# Side-chain swaps in a minibinder against a DUF2007 protein

The starting design is a 75-residue minibinder that lays two helices against a mostly helical face of its target, a DUF2007 domain-containing protein from Pseudonocardia.

Target sequence: MVELLRTADQVMLSFARALLTGSGIDHQVAGRLDGDPPVGGSQPRLLVPDDRLDDARWVLADAGLLETATR

Starting design: NNKLLKKLREKRRRRLKEERRRRIRRRALPPLIEAYGEIKRLYYRSGKSPSILAILIMMERYIQKIMEEAKKERN

Backbone model:
Amino acid sequence: MVELLRTADQVMLSFARALLTGSGIDHQVAGRLDGDPPVGGSQPRLLVPDDRLDDARWVLADAGLLETATR
Amino acid sequence: NNKLLKKLREKRRRRLKEERRRRIRRRALPPLIEAYGEIKRLYYRSGKSPSILAILIMMERYIQKIMEEAKKERN
Repeated sequence: MVELLRTADQVMLSFARALLTGSGIDHQVAGRLDGDPPVGGSQPRLLVPDDRLDDARWVLADAGLLETATR
Repeated sequence: NNKLLKKLREKRRRRLKEERRRRIRRRALPPLIEAYGEIKRLYYRSGKSPSILAILIMMERYIQKIMEEAKKERN
């Protein structure tokens, strides 16, 4: 499992998870969303399998959640 | 002829990749619509938070994009 997205915005995380769920991409969230606030600068992380990272990054970039190129 | 066969295989690979990506996009539409409705309700219950509105705008834009692509493919 590797990191796809890191954000403290739980609504943005819900958007990203909906994209992955519909796309059939397994995912999990690390960093405790259930009412624990981020502590010490730690943010929730959205994780995907290594072999799905390319498709996951593509769909998030296609939706505008990730940049397709460095600026 | 071997060059022609290589060109046809490359075109087929590109077409299959494009079809897979369109399928990924289309399959995401039902859970996107469901999440959009839930987040929109949260937006109003939260007092119209600007940060939630920004995400709703992104979601609506993408939902419209997918729906427009589906319309073009029905021709």

On the binder's first helix, L32 rests on target F15 and L19, I39 meets target V11, and R21, I24 and R25 gather around target W58. On the second, I52, I55, M58 and M59 cover a patch that includes target V11, M12 and F15. Salt bridges link binder R20 to target D55, and binder R25 and K65 to target D62.

Every structure and every effect on binding described here is computed, not measured. Each trial makes its swaps in the baseline, the best binder so far.

## Trial 1

What follows from R20->E with Y62->H? Binder R20 pairs with target D55, while binder Y62 touches target L19, D62 and A63 and hydrogen-bonds to that aspartate.

Predicted binding is stronger, and both swaps enter the baseline. E20 has no lasting partner, and H62 rests on target D62 and A63. Binder K65 gains a hydrogen bond to the backbone of target D62, while binder I24 leaves target W58 and V59 and binder P31 leaves target G22. The smaller ring may let the binder settle differently, but neither swap can be credited alone.

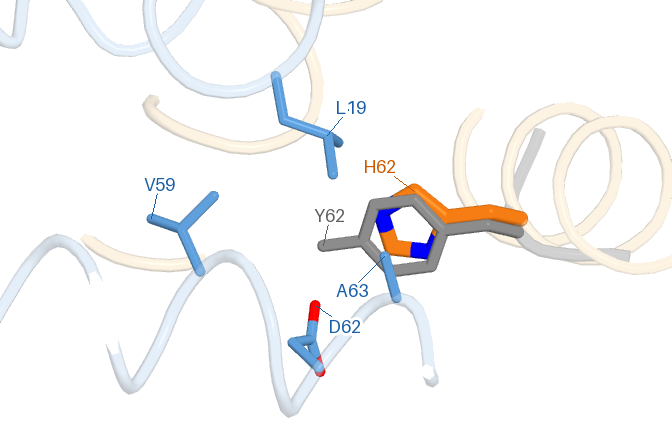
Y62->H, with the old side chain gray, the new one orange, and target L19, V59, D62 and A63 blue. Each close-up shows one of several predicted models, with close polar atoms joined by dashes; the text goes by what most predictions agree on, which may be fewer bonds.

## Trial 2

Binder S51, on the second helix, has no regular contact with the target. What does S51->K do?

Predicted binding is about the same, so the baseline stands. The lysine only grazes target D9, probably too lightly for the opposite charges to matter.

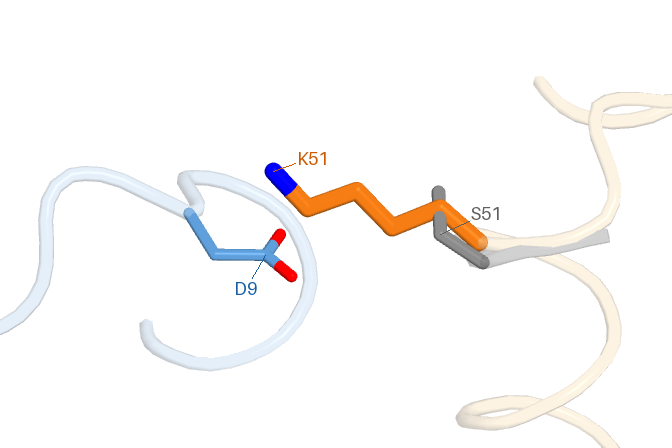
S51->K beside target D9.

## Trial 3

How does the design respond to K3->L, near the start of the first helix, where the lysine does not engage the target?

The modelled interface holds level, and K3 stays. Leucine finds no partner either, which suggests that this position lies too far away to contribute.

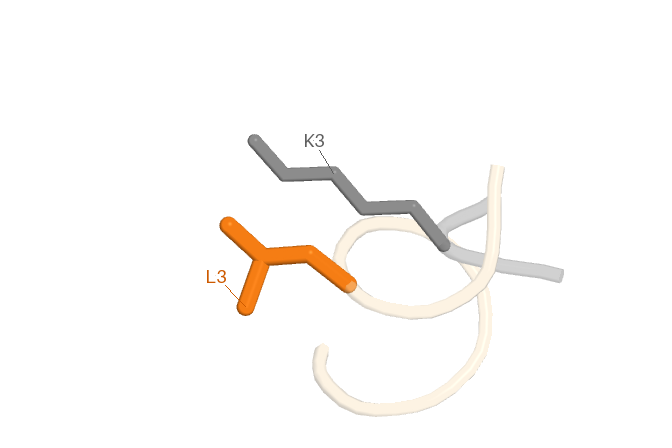
K3->L, with no target residue near enough to draw.

## Trial 4

Binder I39 lies against target V11, and binder M59 against target F15. What comes of making I39->N and M59->L together?

The modelled interface deteriorates, and both swaps are dropped. N39 still meets target V11 and adds a hydrogen bond to target S14. L59 stays on target F15, but binder M58 loses that ring. A polar amide may be a poor substitute for isoleucine beside a valine, although the branched leucine could also disturb the packing.

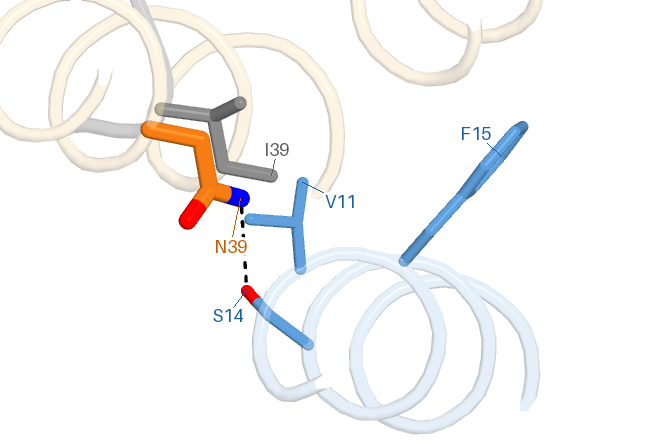
I39->N with target V11, S14 and F15.

## Trial 5

What is the effect of R25->N with L32->Y? Binder R25 lies along target W58 and forms a salt bridge with target D62, while binder L32 sits on target F15 and L19.

Predicted binding is far weaker, so the baseline is retained. N25 only brushes the arginine's partners. Y32 contacts target A18 and L19 but not F15, and binder P31 loses the contact it has with target A18 in the baseline. Asparagine lacks arginine's reach and charge, and tyrosine may crowd its neighbours. Either or both could account for the loss.

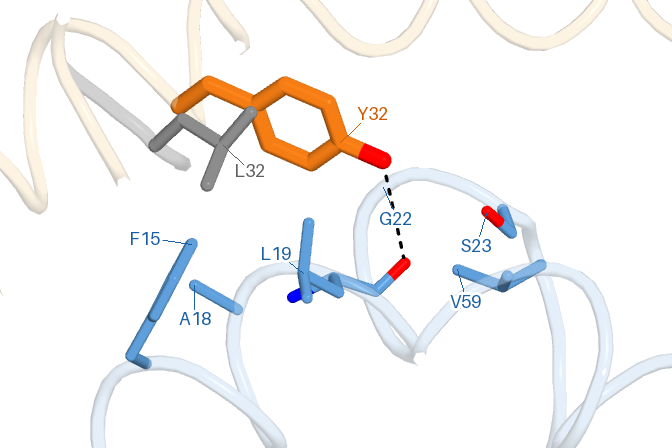
L32->Y among target F15, A18, L19, G22, S23 and V59.

## Trial 6

Binder R27 skims target G22, and binder I55 nestles against target V11, M12 and F15. How do R27->N and I55->V fare?

There is no real change in predicted binding, and neither swap is kept. N27 skims the same glycine, and V55 retains the isoleucine's partners. A slightly smaller branched hydrophobic residue seems able to cover this patch.

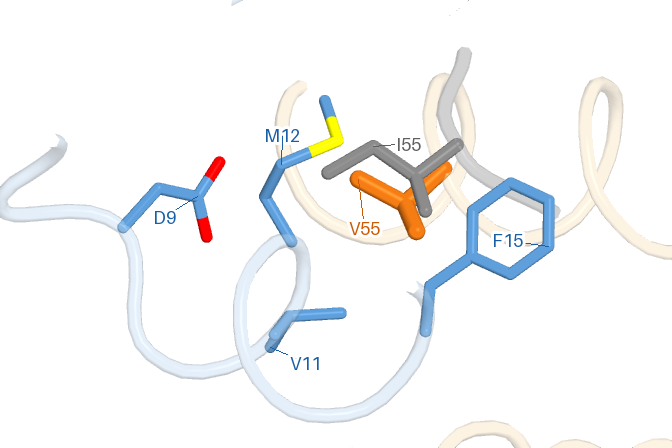
I55->V with target D9, V11, M12 and F15.

## Trial 7

Binder K65 makes a salt bridge with target D62 and a hydrogen bond to its backbone. What happens when K65->E reverses the charge?

Predicted binding stays about where it was, and the baseline keeps its lysine. E65 has no persistent contact with the target. The lost interactions apparently add little, perhaps because water competes well for charged groups at the edge of an interface.

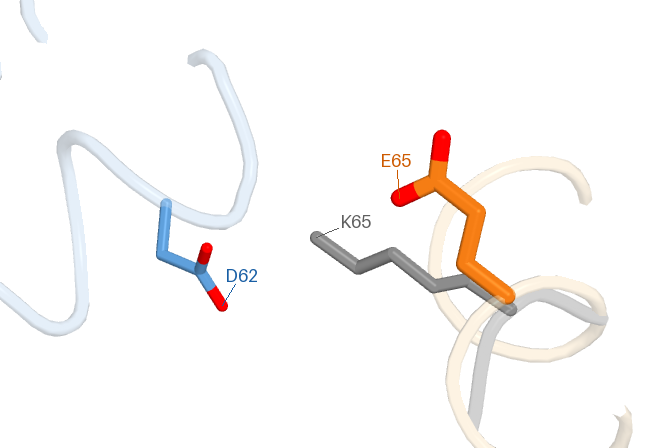
K65->E beside target D62.

## Trial 8

Where does L32->I lead, given that the binder's leucine touches target F15 and L19?

The modelled interface neither improves nor deteriorates, so L32 remains. Isoleucine holds on to target L19 and gives up F15. Losing that contact is therefore unlikely, by itself, to explain trial 5, which points toward tyrosine's bulk or the removal of binder R25.

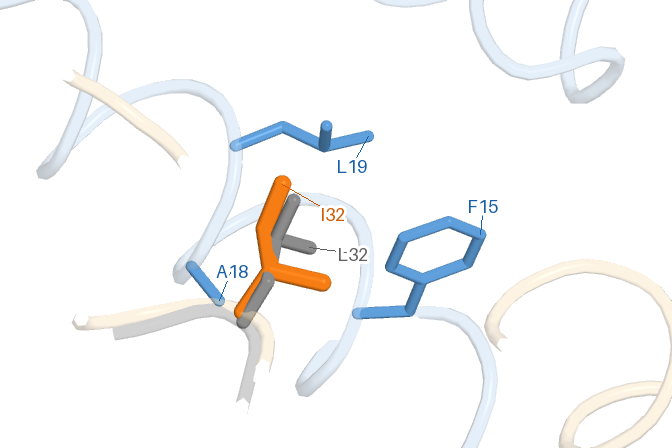
L32->I with target F15, A18 and L19.

## Trial 9

Binder I39 leans on target V11. What does the single swap I39->Y bring?

The design's predicted binding is weaker, and the swap is discarded. Tyrosine touches target V11 and S14 and hydrogen-bonds to the serine, while binder M58 comes away from target F15. The same bond appears, and the same contact vanishes, with asparagine in trial 4. Plausibly, engaging target S14 from here shifts the binder at the expense of hydrophobic packing elsewhere.

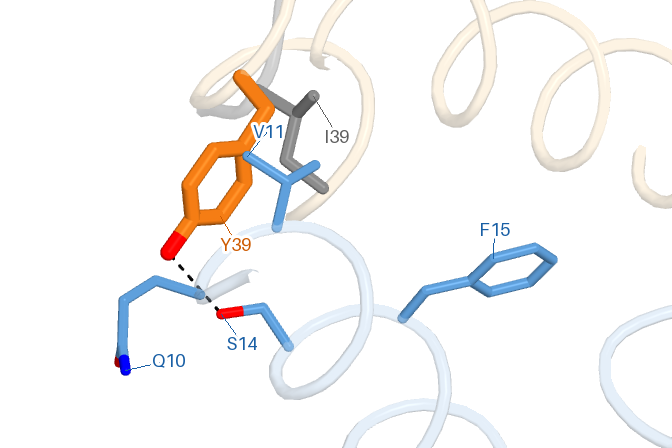
I39->Y with target Q10, V11, S14 and F15.

## Trial 10

In the baseline, binder A28 sits against target G22. How does A28->Q turn out?

The modelled interface improves, and Q28 joins E20 and H62 in the baseline. Glutamine keeps the contact with target G22 and adds a hydrogen bond to target S23. Glycine's lack of a side chain probably leaves room for the longer residue to bring its amide to the serine.

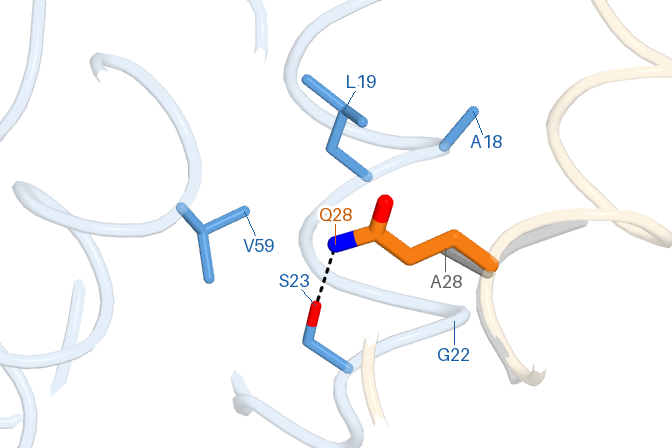
A28->Q among target A18, L19, G22, S23 and V59.

## Trial 11

What do R27->A and M67->R do together? Binder R27 has only a glancing contact with target G22, and binder M67 has no settled contact with the target.

Predicted binding is essentially unchanged, and the baseline stays as it is. A27 is just as marginal against the glycine, and R67 picks up no partner. Neither side chain appears to do much at the interface.

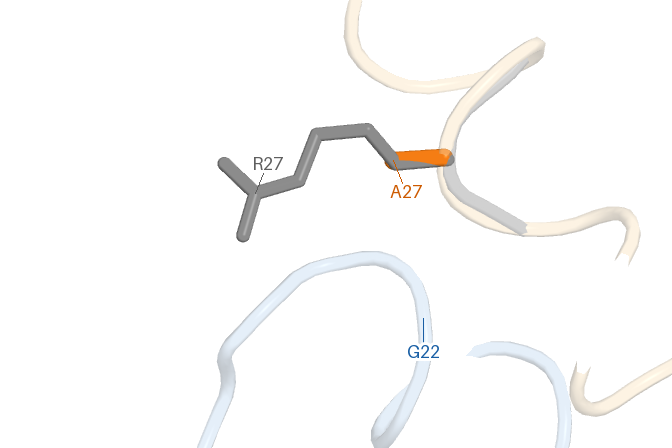
R27->A beside target G22.

## Trial 12

Neither binder S51 nor binder E73, in the loop at the chain's end, has a consistent target partner. What results from S51->K with E73->A?

The pair leaves predicted binding much the same and is not carried forward. K51 again just brushes target D9, and A73 stays out of the interface. Making the binder more positive at these peripheral sites seems to offer little.

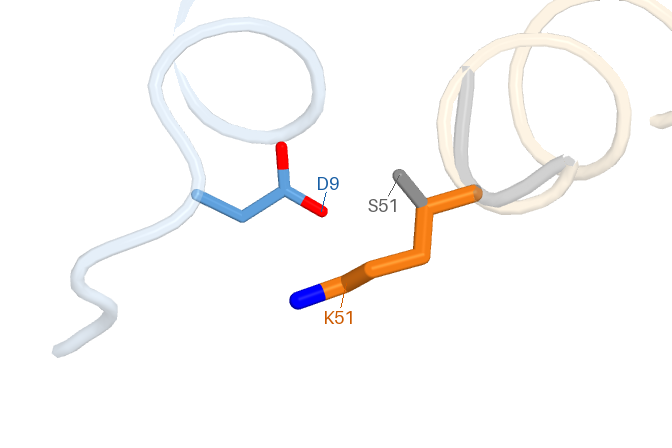
S51->K near target D9.

## Trial 13

Binder A35, on the first helix, lightly touches target S14 and A18. What happens when A35->F puts a ring there?

Predicted binding becomes weaker, so alanine stays. F35 presses on target S14, F15 and A18, but binder P31 loses its contact with target A18. The ring may act as a wedge that lifts the neighbouring turn of the helix. A side chain can gain contacts of its own while the overall fit suffers.

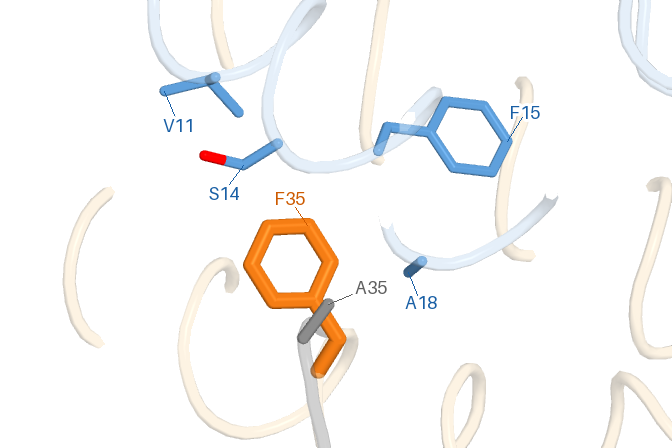
A35->F with target V11, S14, F15 and A18.

## Trial 14

What does R27->A do alone, at a position where the binder's arginine scarcely reaches target G22?

It makes no appreciable difference to predicted binding, and R27 is retained. Alanine has the same faint contact. Since designs with arginine, asparagine or alanine here fare alike, the side chain's identity probably matters little.

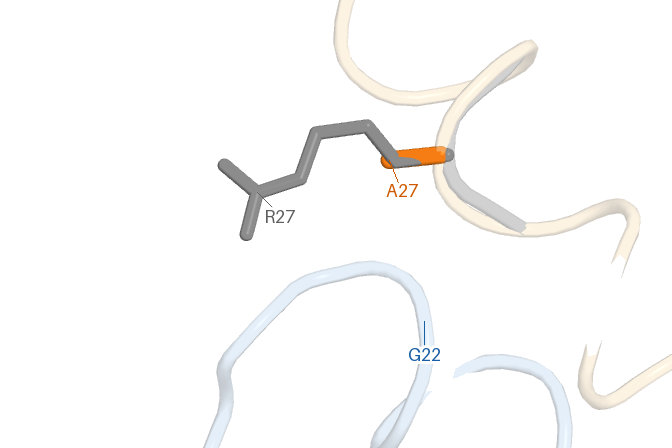
R27->A near target G22.

## Trial 15

Binder N2 lies at the beginning of the first helix, without a stable target contact. How does N2->L affect the design?

The modelled interface is no better and no worse, and the swap is left out. L2 does not engage the target either. As with binder position 3, distance is the likely reason.

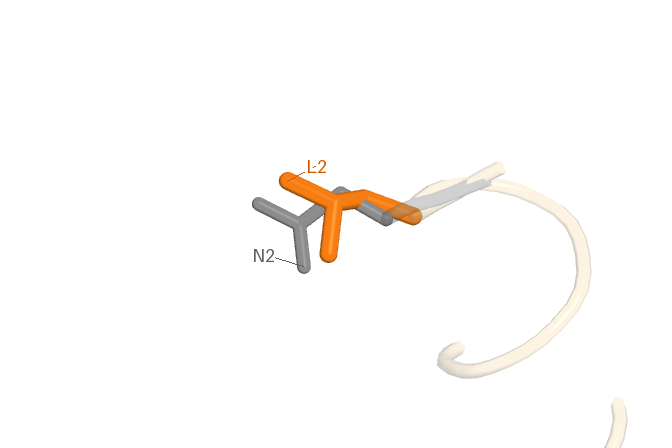
N2->L, with the old binder laid onto the new pose and no target residue close enough to draw.

## Trial 16

What follows when R25->H is combined with A35->L? Binder R25 contacts target W58 and pairs with target D62, while binder A35 just reaches target S14 and A18.

The modelled interface deteriorates sharply, and neither swap is adopted. H25 hydrogen-bonds to target D62, but the salt bridge and the packing against target W58 are gone. L35 meets target S14, and binder P31 again parts from target A18. This may combine the crowding suspected in trial 13 with the cost of losing arginine, though their shares cannot be separated.

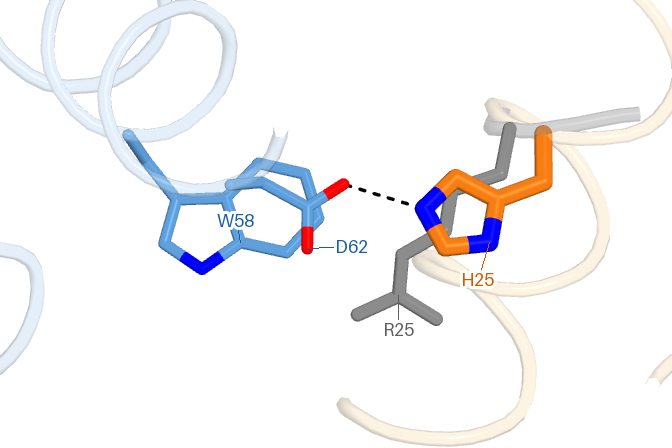
R25->H with target W58 and D62.

## Trial 17

Binder S51 still has no regular partner on the target. What does S51->K do by itself in the baseline that carries Q28?

Predicted binding hardly moves, and serine stays. This time the lysine has no sustained target contact, which supports the view that its earlier brushes with target D9 are incidental.

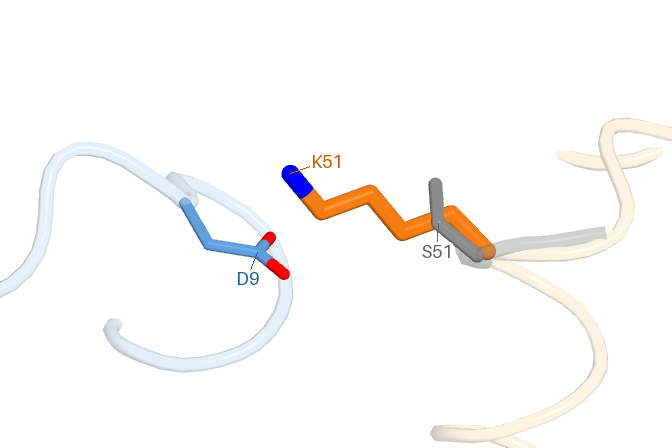
S51->K with target D9.

## Trial 18

Binder Q28 rests on target G22 and hydrogen-bonds to target S23. What is the result of Q28->S?

With serine, predicted binding is weaker, so glutamine is kept. S28 still touches target G22 but makes no bond to target S23. Together with the alanine comparison, this suggests that the position needs reach as well as polarity.

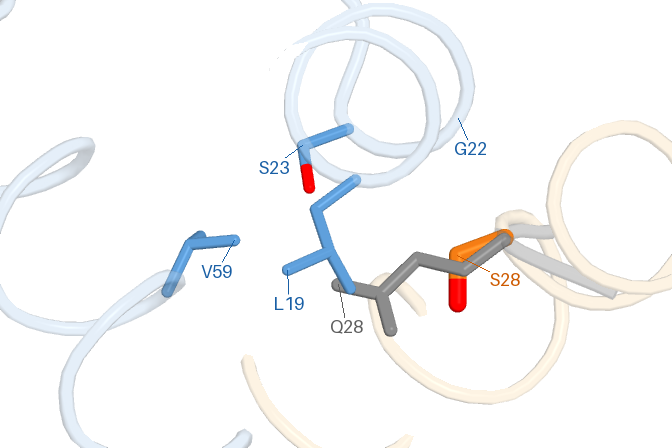
Q28->S among target L19, G22, S23 and V59.

## The final design and what the target wants

The best design overall comes from trial 10 and carries R20->E, A28->Q and Y62->H. Its predicted binding is far stronger than that of the starting design, and its interface is modelled with confidence.

Final design: NNKLLKKLREKRRRRLKEEERRRIRRRQLPPLIEAYGEIKRLYYRSGKSPSILAILIMMERHIQKIMEEAKKERN

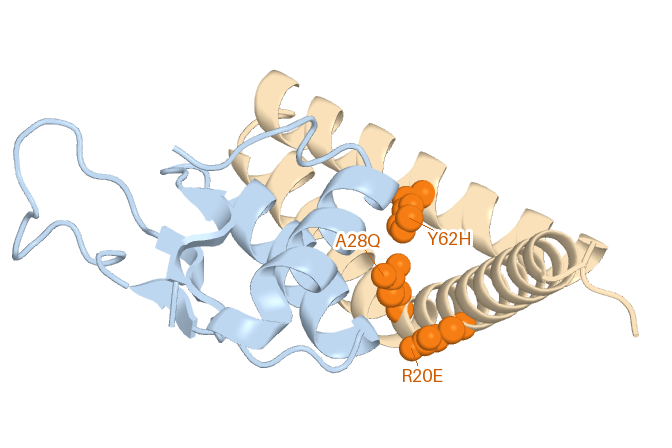
The whole final complex, with the target pale blue, the binder pale orange and the side chains that differ from the start as orange spheres.

The predictions favor hydrophobic cover for target V11, M12, F15 and L19, supplied by binder L32, I39, I52, I55, M58 and M59. Conservative changes, such as isoleucine at 32 or valine at 55, are tolerated. Beside this patch, they favor a long polar side chain at binder position 28, where glutamine reaches target S23, and a small one at 35, which appears to let binder P31 stay against target A18.

Around target W58 and D62, arginine at binder position 25 looks worth keeping for its length and charge, although it is only ever replaced alongside another swap. Binder R21 also lies on target W58, and binder I24 on target S23. Binder E20 and H62 are favored as a pair, with only the histidine in steady contact. The swaps tried at binder positions 2, 3, 27, 51, 65, 67 and 73 make little difference.

The predictions argue against bulk at binder position 35, a short residue at 28 and tyrosine at 39. From combined swaps, they also cast doubt on asparagine at 39, tyrosine at 32 and shorter replacements for R25. Overall, they favor a new hydrogen bond where the surrounding packing stays intact.